# Design review: a nanobody against ribonuclease VapC

Target, ribonuclease VapC from Bacteroidota: MNEPLLFDTSVWIDFLNKKSTPGADLLERYILSDDQIYLTPTILQEILQGIRDDAKYEQTKDTLAYFNVLDLPPVQAAIGAADLYRTLRKKGTTIRKSNDCLIAYYALEFSITLVHNDSDFDQIEQYTDLKVWSF

Starting nanobody, numbered sequentially along the chain: QVQLAETGGGLVQPGGARTLSCAASESVSNFFRLGWYRQAPGKPRELVAEIFVFDVLKYGDSLKGRFTISRDNAANTVNLQMNNLAPEDTALYYCNADLRRGGVSRDYWGQGTQVTVSS

Folding the sequences together gives this model.
Amino acid sequence: MNEPLLFDTSVWIDFLNKKSTPGADLLERYILSDDQIYLTPTILQEILQGIRDDAKYEQTKDTLAYFNVLDLPPVQAAIGAADLYRTLRKKGTTIRKSNDCLIAYYALEFSITLVHNDSDFDQIEQYTDLKVWSF
Amino acid sequence: QVQLAETGGGLVQPGGARTLSCAASESVSNFFRLGWYRQAPGKPRELVAEIFVFDVLKYGDSLKGRFTISRDNAANTVNLQMNNLAPEDTALYYCNADLRRGGVSRDYWGQGTQVTVSS
């Protein structure tokens, strides 16, 4: 049984578009091995809002419901993400996507390793206890 | 509560082709995994092919390139296309499905359909 992983939106998008990247290949292997795959509510929203075709949207929504979604009280998550953003800014790093701080906060709170293709998370890892998957 | 029904078996000449279909009493898009297994007399049951969520595919090692699994949402079936059949492919072919709801995994098996390749 491999460790539980949180797969960021960019990895899901590559996988759903059948693009072979290290993250997408890892996600495929986790499906085949029935290992623990996690999302956040933000990641779920980002995946689904990008789907223009109604039939594909409904099918993807129903299928993603199989996987586990990390759950935090929304006000706690909002405050934690804001604090993280402010902490990074004080260290000279401005994270342009506010959602990335929210995703990182979930990963930190659950101590779950994040699989991503977005340098923002490497910057967050540098100043926090965020665990990022190494390829 | 899930019922699986296999069709498409029968007698086939060597080198022939055949499509097996597995119909489910629930939408085939709702299963984490559906697949085909086979059992020849005196042998253990073995994996033929599986289709997972998002159409991730897995095949048995001995069957590379000859067998193709697909999902047909319109017909509500999971199909196994078998090509270049040989007597060694003679077996009872079973459909299997894994439905996961509320964190509980349930395996369902069909009754099987016989494929016989004449020698």

All structures and outcomes here are computed predictions, with no experimental check.

## CDR2 and the flanking loops

Round 1 makes F54W/V56T/R100Q, in CDR2 and CDR3, and is predicted to diminish binding sharply. Binder F54 starts among target W12, F15, L16, T63, L64 and F67, with a backbone hydrogen bond to K18. The bulkier tryptophan loses W12, L64 and K18, and the pose shifts. Binder T56 gives up target F15 and I31, while Q100 drops the salt bridge to target D34. The starting sequence remains the working design.

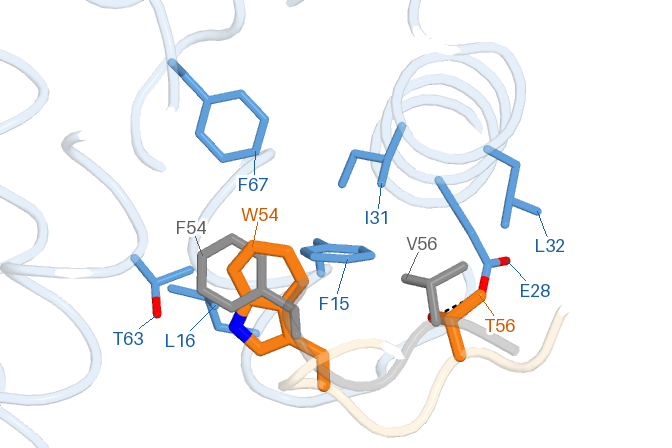
F54W/V56T, with old side chains in gray, new ones in orange, and target residues including F15, E28 and F67 in blue. Dashes in these pictures mark polar contacts in a single prediction; the discussion ignores those that don't recur across predictions.

With F32Q/F52L/V56P in round 2, the modelled interaction gets much weaker. The variant cannot be placed reliably, so its contacts are unknown. It removes the rings that CDR1's F32 lays against target D34 and Y66 and CDR2's F52 against target I31 and L32, and proline may also distort CDR2.

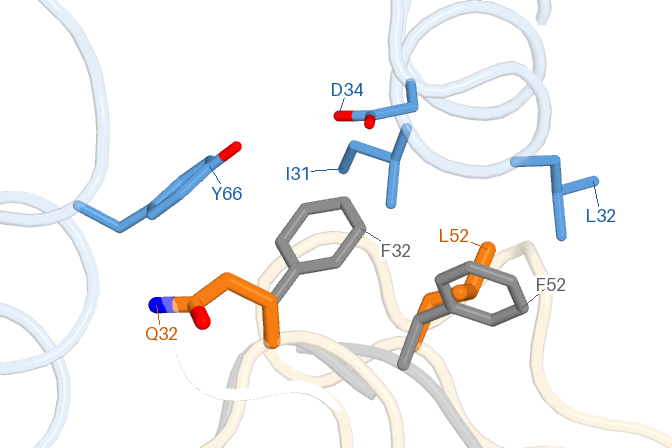
F32Q/F52L overlaid on the working design's pose, beside target I31, L32, D34 and Y66.

Round 3, F52H/F54L, is predicted to impair binding. The more polar binder H52 keeps target L32 but loses I31, and binder L54 reaches only target F15, T63 and F67. Reduced hydrophobic contact at either site could be responsible.

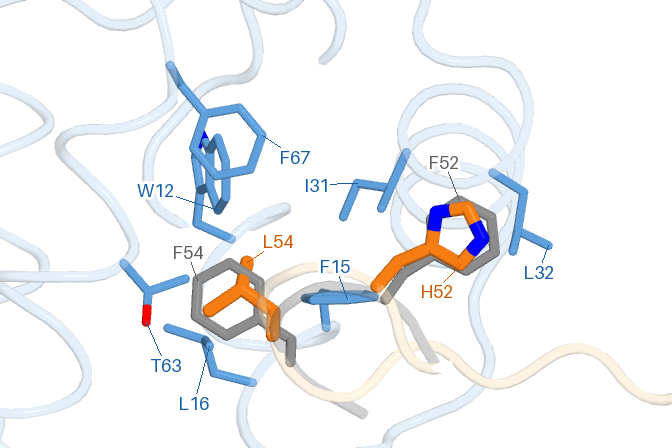
F52H/F54L with target residues including F15, I31, L32 and F67.

In round 4, the CDR3 pair R100K/G102N leaves predicted binding about the same and is not kept. Lysine preserves arginine's positive charge, its salt bridge to target D34 and its contact with Y66. Binder position 102 has no lasting partner before or after.

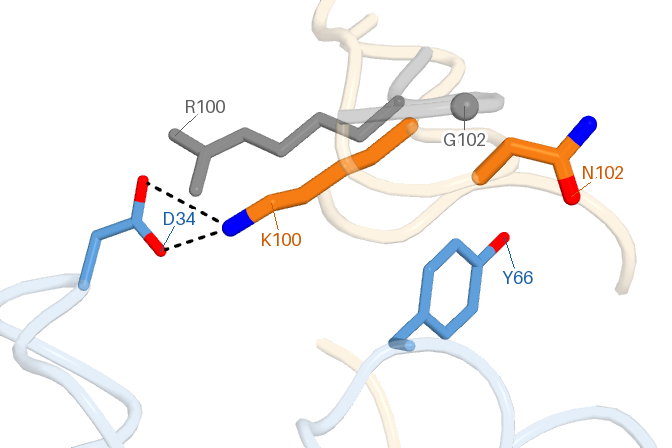
R100K/G102N with target D34 and Y66.

Round 5 introduces F54Y/V56R, and the modelled interaction gets weaker. The tyrosine hydrogen-bonds to target T63 but loses W12, L64 and K18. The arginine forms a salt bridge with target E28 while leaving I31 and L32. The new polar bonds may not repay the lost nonpolar contact.

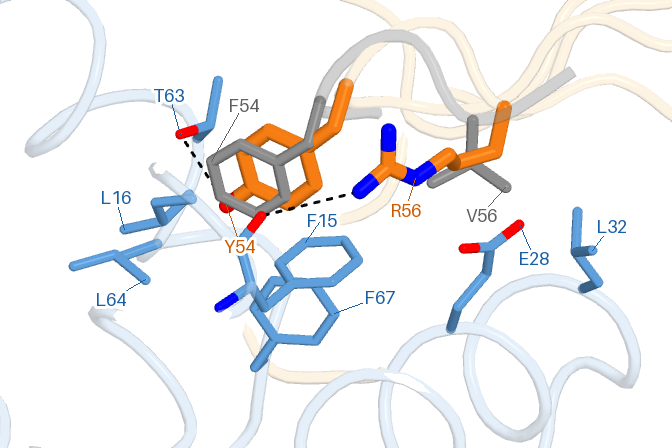
F54Y/V56R with target residues including F15, E28, L32 and T63.

F54L alone, in round 6, is predicted to impair binding severely. Leucine holds target F15, T63 and F67 but loses W12, L16, L64 and the backbone bond to K18, suggesting that this patch needs a broad ring as well as hydrophobicity. The contacts do not explain why the loss is milder alongside F52H in round 3.

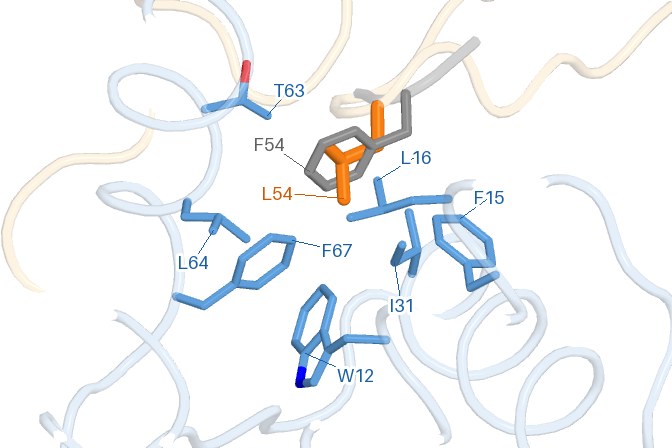
F54L with target residues including W12, F15, L16 and F67.

Round 7 changes all three loops with F32Y/F54M/R100Y and is predicted to diminish binding. Binder Y32 gains a hydrogen bond to the backbone of target I31. However, the flexible methionine misses target W12, L64 and K18, and binder Y100 keeps neither of arginine's partners, target D34 and Y66. Either loss could outweigh the gain.

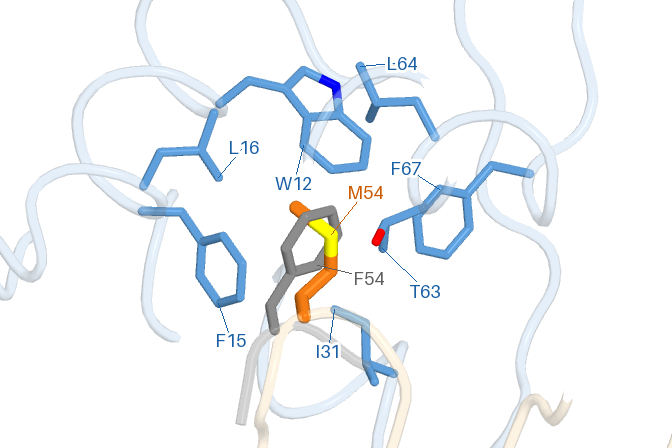
F54M with target residues including W12, F15, I31 and F67.

The modelled interaction gets far weaker with F52M/F54Y/R100V in round 8. Binder M52 retains target I31 and L32, but Y54 loses target W12, L64 and F67. Valine still meets target Y66 but has no charge to pair with D34. These effects cannot be separated.

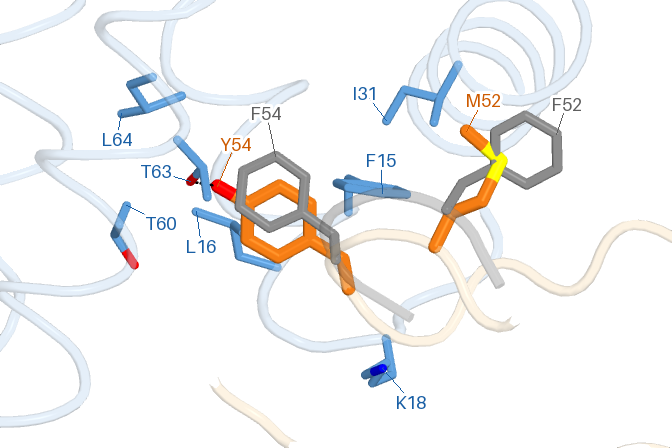
F52M/F54Y with target residues including F15, K18, I31 and T63.

Round 9 tests G102N alone, and predicted binding is essentially unchanged. Neither glycine nor asparagine engages the target steadily, and a new contact between binder K58 and target L32 brings no evident benefit. The working design is still the starting sequence.

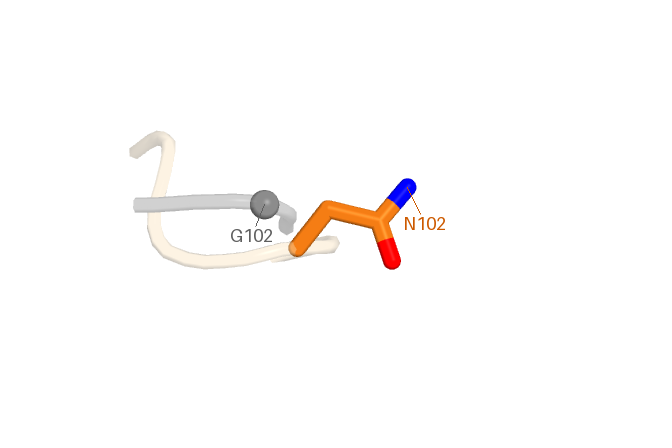
G102N, with no target residue near enough to draw.

## The target's E28–D34 stretch and the surface around Y66

Round 10 makes L34M/V56L/R100K and is predicted to boost binding. Binder L56 meets the same target residues as valine (F15, E28, I31 and L32) and may fill that space better. It is the likeliest contributor, though not isolated, since CDR1's M34 has no stable target contact and K100 keeps arginine's partners. Nearby, binder K58 hydrogen-bonds to the backbone of target L32, and binder F54 trades target K18 and L64 for I31. All three mutations enter the working design.

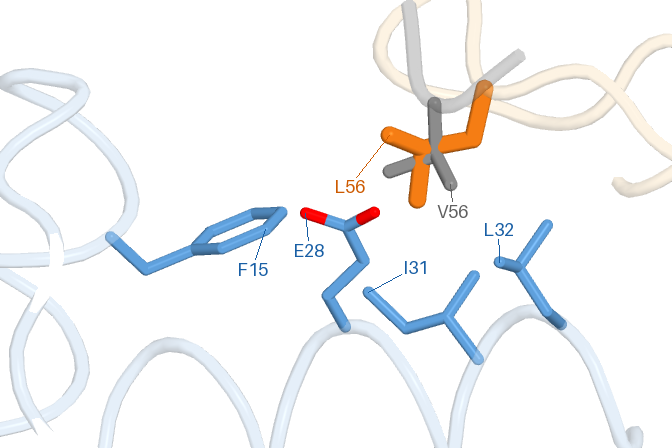
V56L with target F15, E28, I31 and L32.

In round 11, F54Y/L56I/G103V makes the modelled interaction much weaker. Isoleucine keeps leucine's partners, and tyrosine exchanges target W12 for a hydrogen bond to T63. In CDR3, binder positions 103 and 102 lose their backbone hydrogen bonds to target Y66 and A65, respectively. Branched valine may prevent a close approach that glycine allows, although it is not tested alone.

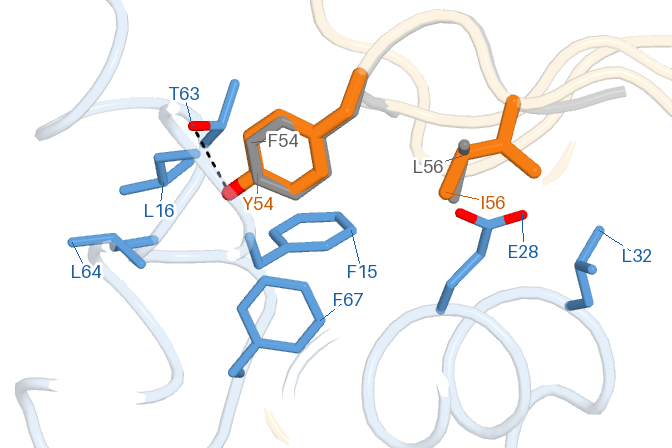
F54Y/L56I with target residues including F15, E28, L32 and T63.

Round 12, D98R in CDR3, is predicted to improve binding. The binder's aspartate sits close to target D34, putting two negative charges together. Arginine replaces that likely repulsion with a salt bridge, which appears to outweigh the loss of binder K58's bond to target L32. R98 joins the working design.

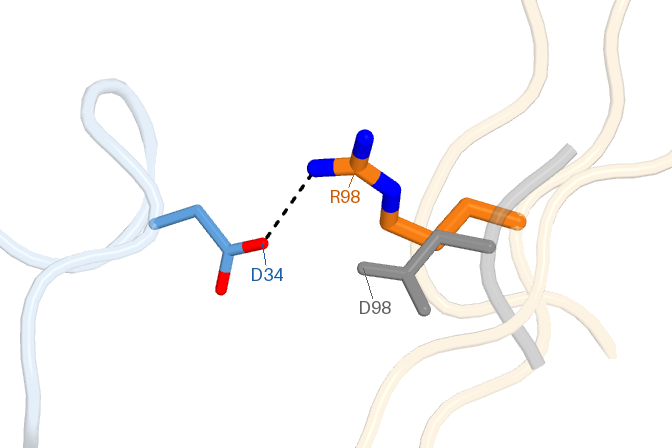
D98R with target D34.

N30S/G102S, in round 13, makes no appreciable difference to the modelled interaction and is set aside. CDR1 position 30 bonds to target Y66 through the backbone with either side chain. Binder S102, like the glycine, only grazes the surface around target A65, Y66 and N68.

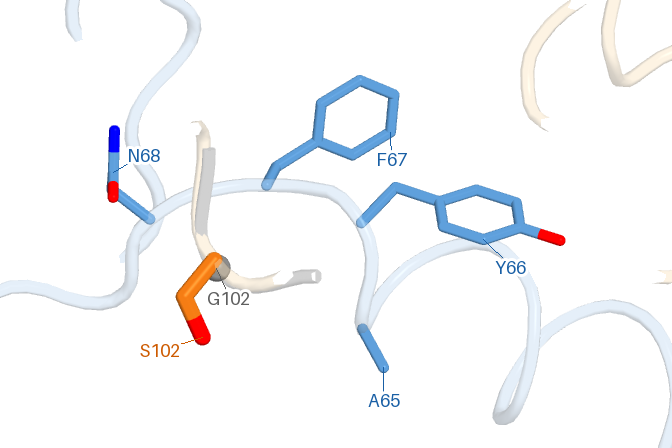
G102S with target A65, Y66, F67 and N68.

## The hydrophobic patch and its rim

Round 14 pairs F54Y with R101Y, and the modelled interaction gets stronger. Binder Y54 loses target W12 but keeps the ring's other partners and hydrogen-bonds to T63. In CDR3, Y101 rests against target A65, where arginine had no steady contact. Binder K58 and G102 also gain bonds to the backbones of target L32 and Y66, respectively. Because earlier combinations containing F54Y fare poorly, its value may depend on its companions, or Y101 may supply the gain. Both are carried forward.

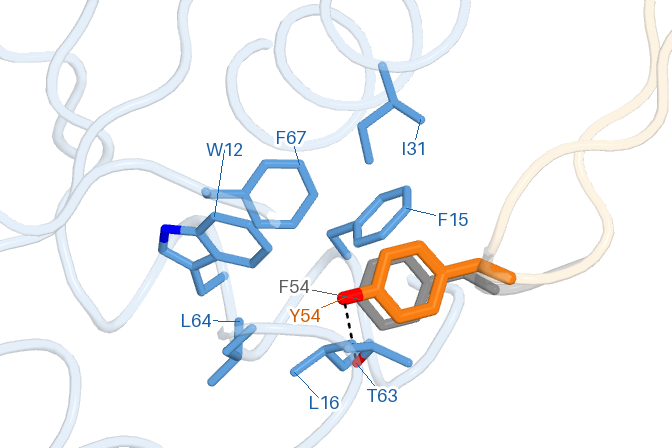
F54Y with target residues including W12, F15, T63 and F67.

For round 15, F52L/Y54R/L56I is predicted to diminish binding greatly. Binder R54 pairs with target E28 but abandons L16, I31, T63 and F67. Binder L52 only skims target I31 and L32, while I56 keeps its partners. As in round 5, a salt bridge to target E28 seems a poor trade for hydrophobic contact.

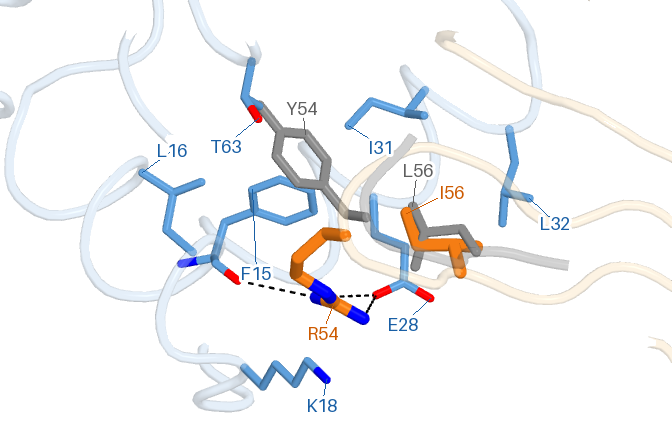
Y54R/L56I with target residues including F15, K18, E28 and I31.

Round 16 tries N30S by itself, and predicted binding holds level. The backbone hydrogen bond to target Y66 persists, probably because it depends little on which small polar side chain is present. The working design keeps N30.

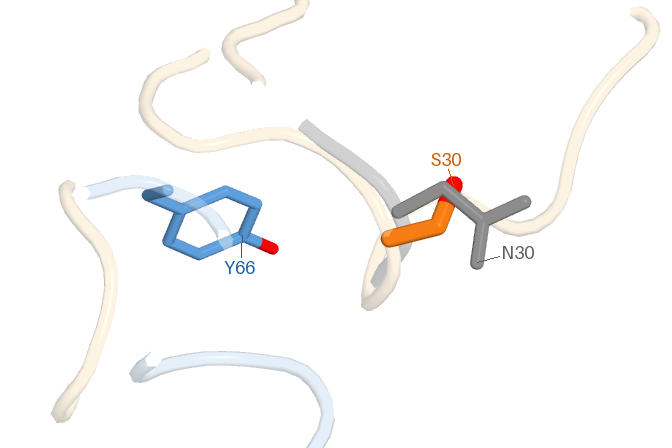
N30S with target Y66.

Y54V, in round 17, is predicted to impair binding. Valine touches target F15 and restores the backbone bond to K18, but loses L16, I31, T63 and F67. It appears too short to span the patch, so the binder keeps Y54.

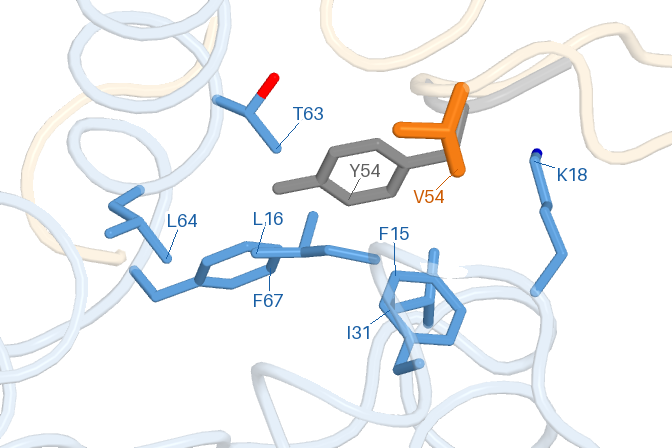
Y54V with target residues including F15, K18, T63 and F67.

## The whole interface

The best design is the working design from round 14, carrying L34M/F54Y/V56L/D98R/R100K/R101Y. Its modelled interaction is much stronger than that of the start, and its interface is predicted with confidence.

Final nanobody: QVQLAETGGGLVQPGGARTLSCAASESVSNFFRMGWYRQAPGKPRELVAEIFVYDLLKYGDSLKGRFTISRDNAANTVNLQMNNLAPEDTALYYCNARLKYGGVSRDYWGQGTQVTVSS

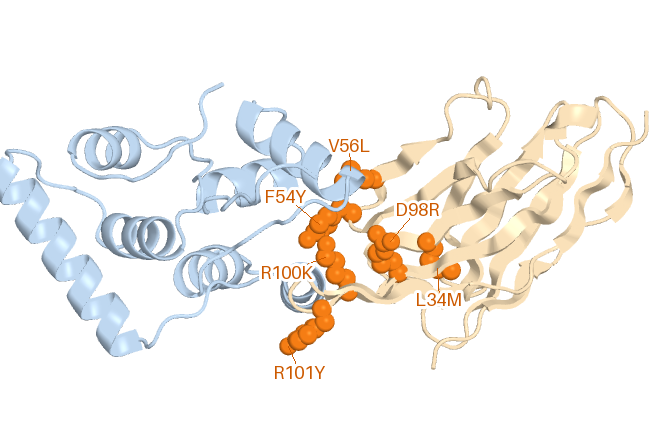
The final complex, with the target in pale blue, the binder in pale orange and side chains that differ from the start as orange spheres.

The predictions favor a hydrophobic CDR2 built around phenylalanine or tyrosine at binder position 54, covering target F15, L16, T63 and F67. Beside it, binder F52 and L56 cover target I31 and L32, and CDR1's F32 lies against target Y66 and F67. Leucine and valine at 54 each diminish predicted binding on their own. Tryptophan, methionine or arginine there, replacements for F52, and polar residues or proline at 56 also look risky, though they are tested only in combinations.

In CDR3, the predictions favor positive charge facing target D34, with arginine rather than an acidic residue at binder position 98 and lysine or arginine at 100. Binder Y101 plausibly helps against target A65, and glycine at binder position 103 looks worth preserving for its backbone bond to target Y66. Small polar substitutions at binder positions 30 and 102 offer no predicted gain.